# Minibinder variants against GDP-mannose pyrophosphatase

The target was GDP-mannose pyrophosphatase, an enzyme that hydrolyzes a nucleotide sugar.

Target sequence: MSDIITHYRGRYLSLLEKDGWEFASRSNATGVVVLIPVTDAGEILLVQQYRKPVAATVIELPAGLVGDHANSGESILDAARRELEEETGYAATRMDVLMVCPSSAGMSDEVIHFVLATGLTRIGPGGGDSSESIAVLPVPLSQVDGWLAERQAAGQPMDPKIYAALYWLQKSGNHVLC

Starting minibinder, 70 residues: MTRDEREKQASLERLERVAGQMQFPSVRQTLLNNVRIFRRSKRPGSMIGEGVEVVIDYGRWHDAMKAAAQ

Modelled complex:
Amino acid sequence: MSDIITHYRGRYLSLLEKDGWEFASRSNATGVVVLIPVTDAGEILLVQQYRKPVAATVIELPAGLVGDHANSGESILDAARRELEEETGYAATRMDVLMVCPSSAGMSDEVIHFVLATGLTRIGPGGGDSSESIAVLPVPLSQVDGWLAERQAAGQPMDPKIYAALYWLQKSGNHVLC
Amino acid sequence: MTRDEREKQASLERLERVAGQMQFPSVRQTLLNNVRIFRRSKRPGSMIGEGVEVVIDYGRWHDAMKAAAQ
């Protein structure tokens, strides 16, 4: 793009500028998937991991990059299936893209694809690769609002995409909050 | 053993002890699965320790919730 200036090109992130606005862009990925994994028993599979940029353990949804260096050319749903299996140890029989949105439009060009994953079967340990330590926390949807509220009040960082997913599930009516 | 390695080992031993205290087998297994995840990790022991405390809190909550639902 003739209108985009690259100020720095790192291994994972680039600093770009368009029309006087600086923003981050991923150097080696074409998108992001965020999984909304719901078991037949009505549990949402949350994860937690240490996040270096905020120096804290964060409770999140399972998520990953699309088409990174090891997975060039994969589709959104292929990435979602792979990330779910790698991070949680579950395979899904059904995946539906529910929402596409910016991650943080003021500071990055990153786009998030939210994928509902259902028909879950545990096929492995999860936890990501050995450079990760992604703990898996199955939380009943009927209890999740209270569980999150108490821990957030105690200072536990929560990724906001969890709340977006819960809002979407509740709006659907049949799958949320017994 | 380095300080980092001692921190990680102590955290894993703590999580295993808490898992052994769980009343419900499903909660105990969730905690033990997370022990396996943390043990193979190359992350620093202090980061592991933070994660372990979150899992312990989750496990105690889940076990208590199941007990109340009986």

The site on the target comprised a loop from Pro125 to Ile134, the following strand from Ala135 to Pro140, nearby helical residues Trp147 and Arg151, and a strand surface bearing Gln48, Tyr50 and Thr57. The binder faced it with its second and third helices and their connecting loop. All structures and binding effects described here were computed, not measured.

1. Glutamate in place of Met47 was predicted to bind more tightly than the start. Both side chains lay against target Tyr50 from the third helix. Elsewhere, binder His62 gained contact with target Pro140, and binder Arg43 traded a hydrogen bond to the backbone of target Ser131 for packing. An acid may suit the neighborhood of target Lys52, although no salt bridge appeared. This design became the running best.

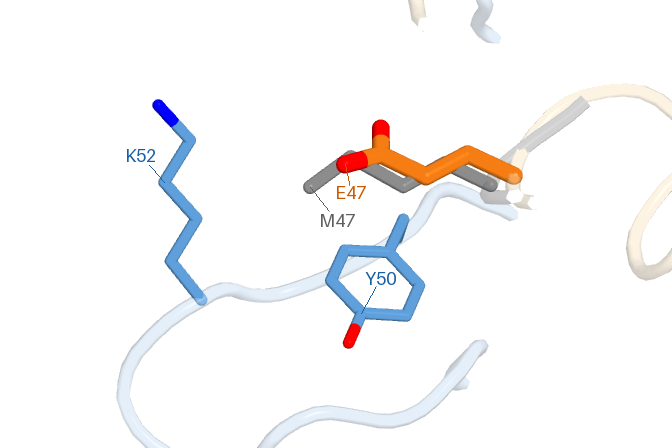
Glutamate (orange) in place of Met47 (gray), with target Tyr50 and Lys52 (blue). These views use one predicted model apiece and draw its polar contacts as dashes; the text goes by what most predictions agree on, which may be fewer bonds.

2. Isoleucine in place of Arg36, with tyrosine in place of Arg40, was expected to hurt greatly. On the second helix, Arg36 had sat near the like charge of target Arg122, while Arg40 had hydrogen-bonded to the backbone of target Gly126 and Gly128. The variant could not be placed reliably, but losing those bonds may have outweighed any relief of repulsion.

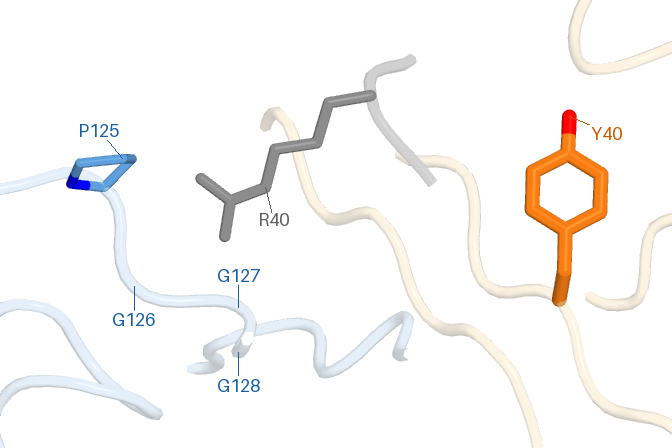
Tyrosine in place of Arg40, overlaid on the earlier pose beside target Pro125 to Gly128.

3. Tyrosine in place of Lys42 and aspartate in place of Glu47 were computed to be highly unfavorable. Lys42, in the binder's loop, had packed and made a backbone-to-backbone hydrogen bond with target Ser130, and Glu47 had rested on target Tyr50. With no dependable model of the complex, the cost could not be assigned to either mutation.

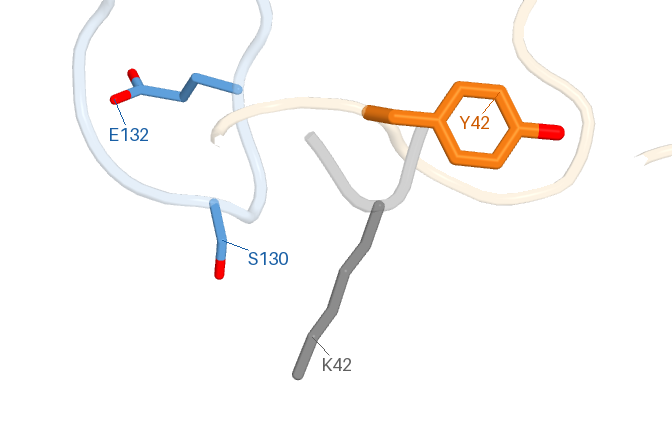
Tyrosine in place of Lys42, overlaid on the earlier pose with target Ser130 and Glu132.

4. With histidine in place of Val54 and threonine in place of Tyr58, predicted binding was much weaker. Val54 had touched target Gln48 and Thr57. Tyr58, a turn along the third helix, had covered target Leu137, Pro138, Val139 and Trp147 and hydrogen-bonded to the Pro138 backbone. The new pose was uncertain; threonine was probably too short for that patch, and histidine may have crowded its neighbors.

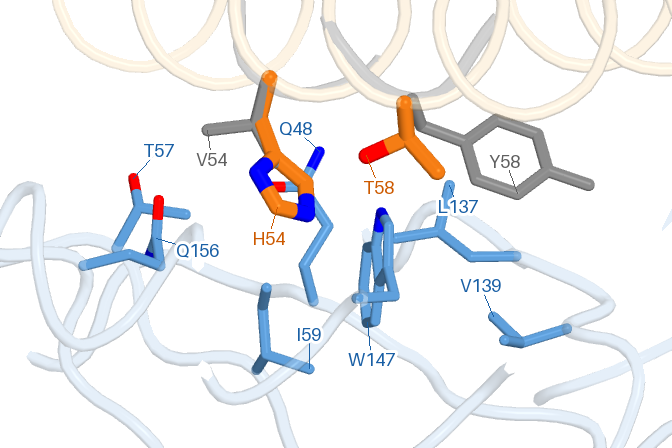
Histidine in place of Val54 and threonine in place of Tyr58, overlaid on the earlier pose near target Gln48, Thr57, Leu137 and Trp147.

5. Tyrosine in place of Asn34, together with serine in place of Arg40, was expected to hurt badly. Asn34, on the second helix, had lain against target Ala135 and hydrogen-bonded to the backbone of target Val136. Both mutations thus removed side chains that held the target's main chain, which may explain why no convincing pose emerged.

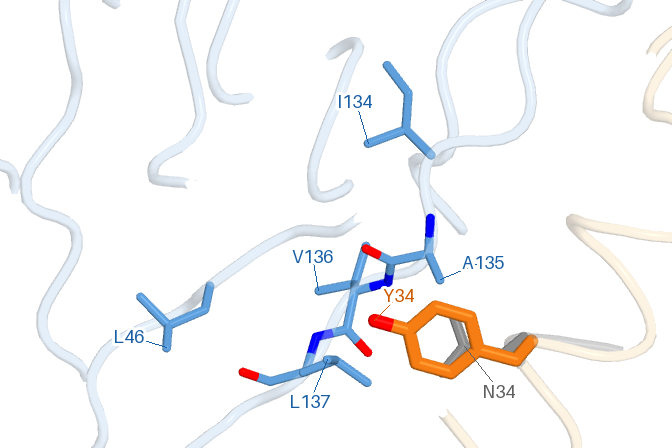
Tyrosine in place of Asn34, overlaid on the earlier pose near target Ala135 and Val136.

6. A design with valine in place of Phe38 and glutamine in place of Met65 was predicted to bind far more weakly. Phe38 had met target Ala135 from the second helix, and Met65 had met target Gln143 from late in the third. Lost nonpolar packing was a plausible cause, though the new contacts could not be established.

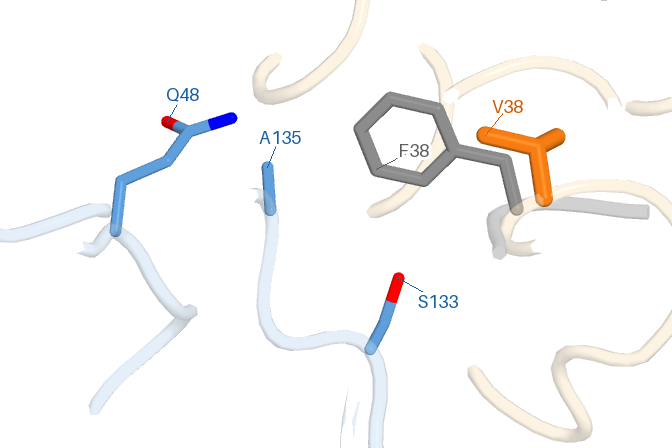
Valine in place of Phe38, overlaid on the earlier pose with target Gln48, Ser133 and Ala135.

7. Aspartate in place of Ser41, with tyrosine in place of Lys42, was computed to be strongly unfavorable. Asp41 stayed against target Ser133 but lost serine's hydrogen bond to the backbone of target Glu132, and Tyr42 let go of target Ser130. Binder Phe38 and Arg40 also lost their respective contacts with target Ala135 and Gly128, suggesting that the disturbance spread beyond the loop. As in design 3, the tyrosine's own share was unclear.

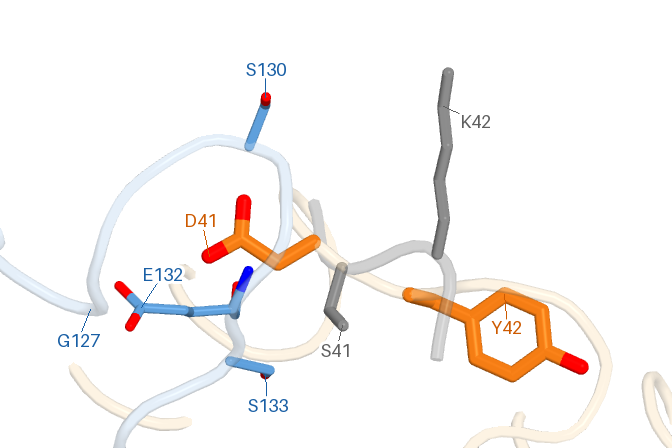
Aspartate in place of Ser41 and tyrosine in place of Lys42, with target Gly127, Ser130, Glu132 and Ser133.

8. Leucine in place of Ile37 was predicted to weaken binding sharply. From the second helix, isoleucine had fitted against target Gly126, Gly127 and Ser133, whereas the leucine design had no trustworthy pose. Since the two are isomers, the fit against this glycine-rich loop probably depended on where the side chain branched.

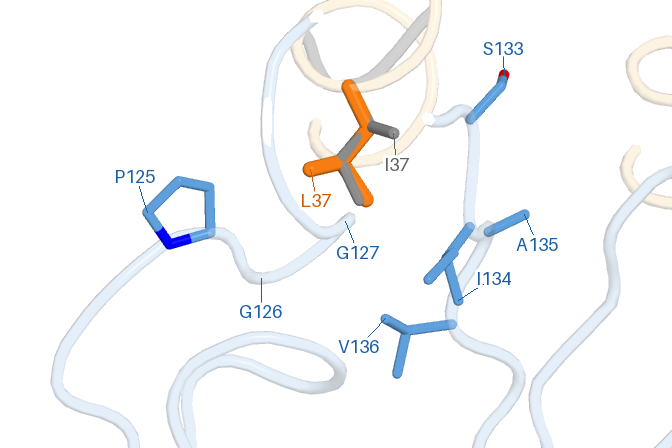
Leucine in place of Ile37, overlaid on the earlier pose near target Gly126, Gly127 and Ser133.

9. Asparagine in place of Tyr58 and phenylalanine in place of Trp61 were expected to hurt severely. Trp61, beside Tyr58 on the third helix, had spanned target Val139, Pro140, Gln143, Trp147 and Arg151. Shrinking both side chains presumably left this largely hydrophobic patch poorly covered, and the binder's position became uncertain.

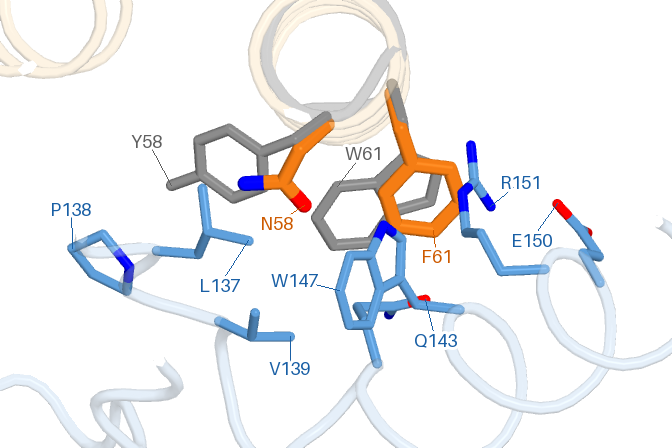
Asparagine in place of Tyr58 and phenylalanine in place of Trp61, overlaid on the earlier pose near target Leu137, Val139, Trp147 and Arg151.

10. Phenylalanine in place of Val55 was computed to be very unfavorable. This third-helix valine had only grazed target Gln48, Ala135 and Leu137. No reliable complex was obtained with the ring, perhaps because the gap was too narrow for it: light contact need not mean spare room.

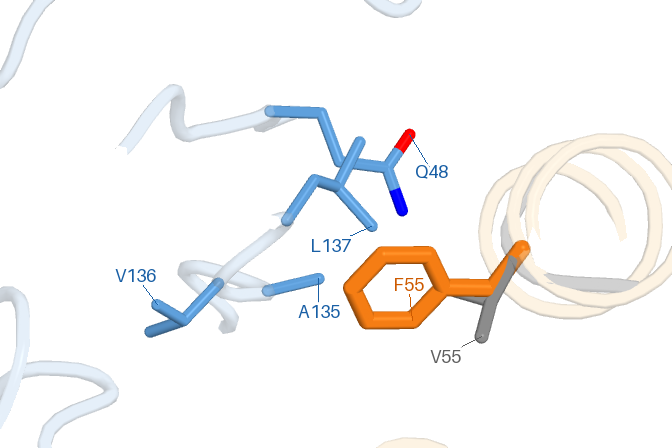
Phenylalanine in place of Val55, overlaid on the earlier pose near target Gln48, Ala135 and Leu137.

11. Arginine in place of Gly49 and tyrosine in place of His62 were expected to help relative to design 1, still the running best. Both lay on the third helix, where position 49 had no lasting target contact before or after. Tyr62 kept histidine's packing on target Pro140 and added a hydrogen bond to target Glu43, plausibly through its longer reach. Arginine might also have steadied the helix, so neither earned sole credit. Both were carried forward.

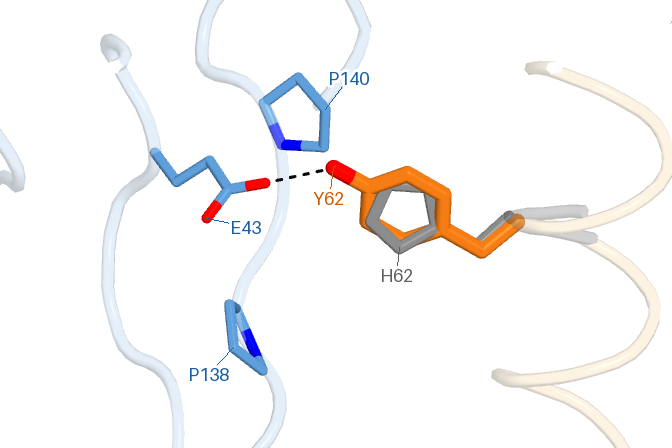
Tyrosine in place of His62, with target Glu43, Pro138 and Pro140.

12. Methionine in place of Tyr58 was predicted to bind far more weakly than the new running best. It still reached target Leu137 and Trp147 but lost both the packing and the backbone hydrogen bond at target Pro138. Hydrophobicity alone seemed insufficient here, and a need for tyrosine's ring and hydroxyl would also fit designs 4 and 9.

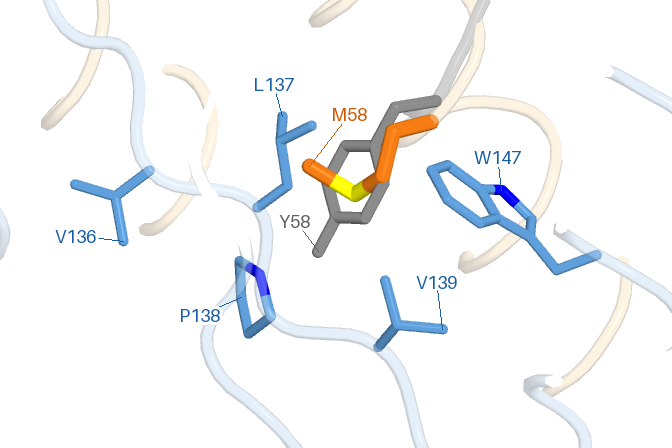
Methionine in place of Tyr58, with target Val136 to Val139 and Trp147.

13. Threonine in place of Gly51 was computed to be unfavorable. This third-helix position kept its backbone hydrogen bond to target Gln48 and gained packing there, while binder Glu47 formed a salt bridge with target Lys52. These gains did not explain the outcome.

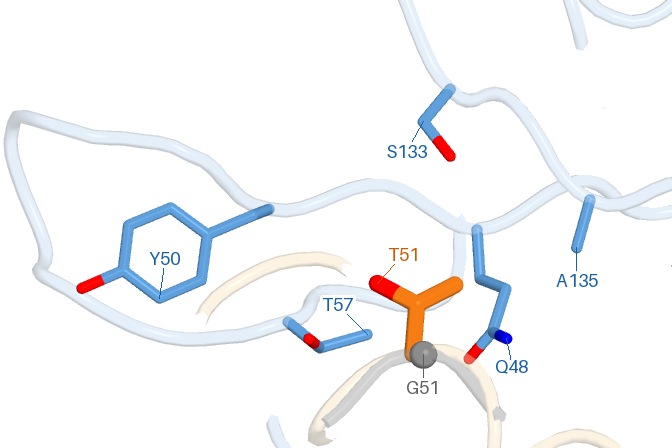
Threonine in place of Gly51, near target Gln48, Tyr50 and Thr57.

14. With aspartate in place of Asn33 and glutamate in place of Met65, the design was predicted to bind more tightly. On the second helix, Asn33 had hydrogen-bonded to target Arg122 and the backbone of target Pro125; Asp33 instead formed a salt bridge with that arginine. Met65 had packed against target Pro140 and Gln143, whereas Glu65 merely brushed the latter. The charge pair was a likely contributor, though it was not tested alone. Both mutations entered the running best.

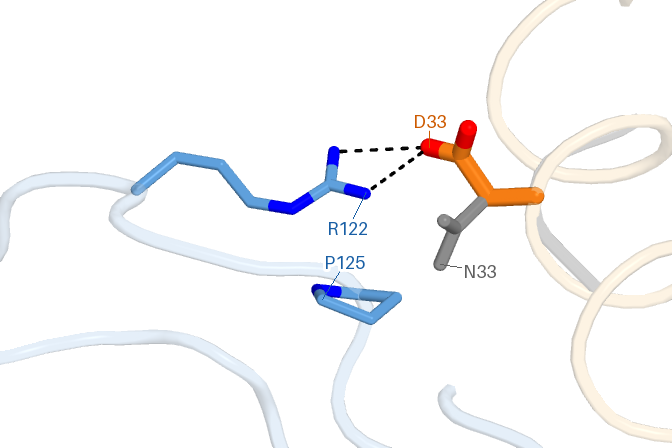
Aspartate in place of Asn33, with target Arg122 and Pro125.

15. Glutamate in place of Ile37, with arginine in place of Trp61, was expected to hurt greatly. Ile37 had rested on target Gly126 and Gly127, and Trp61 on the patch around target Val139 and Trp147. No credible pose remained. Burying charges at either site would probably be costly, and target Arg151 may have repelled the new arginine.

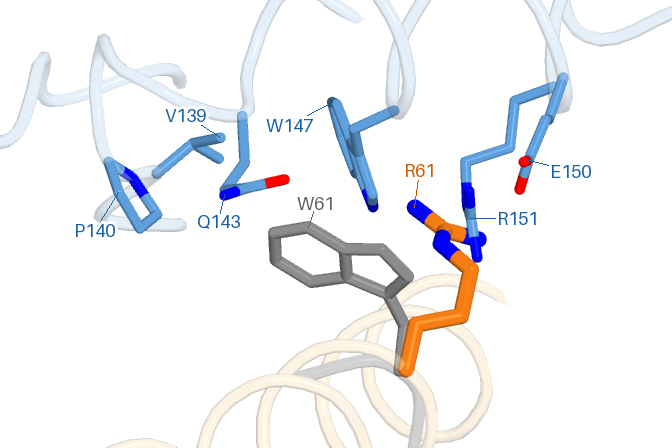
Arginine in place of Trp61, overlaid on the earlier pose near target Val139, Trp147 and Arg151.

Design 14 was the best overall and was predicted to bind far more tightly than the start. It differed from the start by Asp33, Glu47, Arg49, Tyr62 and Glu65.

Final sequence: MTRDEREKQASLERLERVAGQMQFPSVRQTLLDNVRIFRRSKRPGSEIREGVEVVIDYGRWYDAEKAAAQ

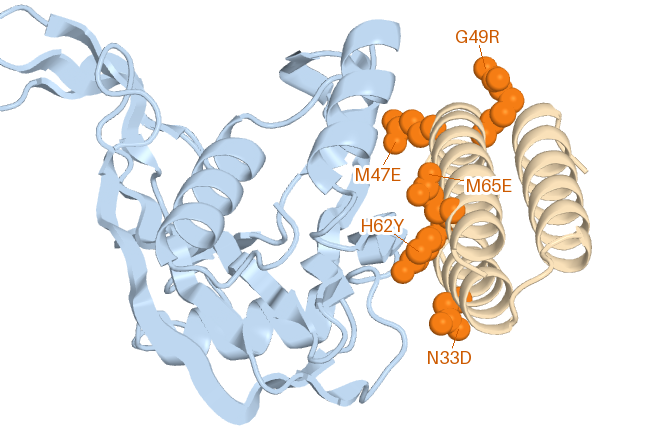
The final complex, with the target pale blue, the binder pale orange and side chains that differ from the start as orange spheres.

The predictions favored an aromatic face on the binder's third helix: Tyr58 and Trp61 over the target's Leu137 to Pro140 strand and Trp147, with the tyrosine also bonding to backbone. They favored isoleucine at binder position 37 against the target's glycine-rich loop. Around it, binder Asn34, Arg40, Ser41 and Lys42 hydrogen-bonded to the target's main chain and binder Phe38 supplied packing, though these, like Trp61, were mutated only in pairs.

At the edges, the preferred designs carried an acid at binder position 33 facing target Arg122, glutamate at 47 on target Tyr50, and tyrosine at 62 reaching target Glu43. The predictions argued against shrinking the binder's central aromatics, reshaping or charging Ile37, disturbing its connecting loop, and adding bulk at Gly51 or Val55.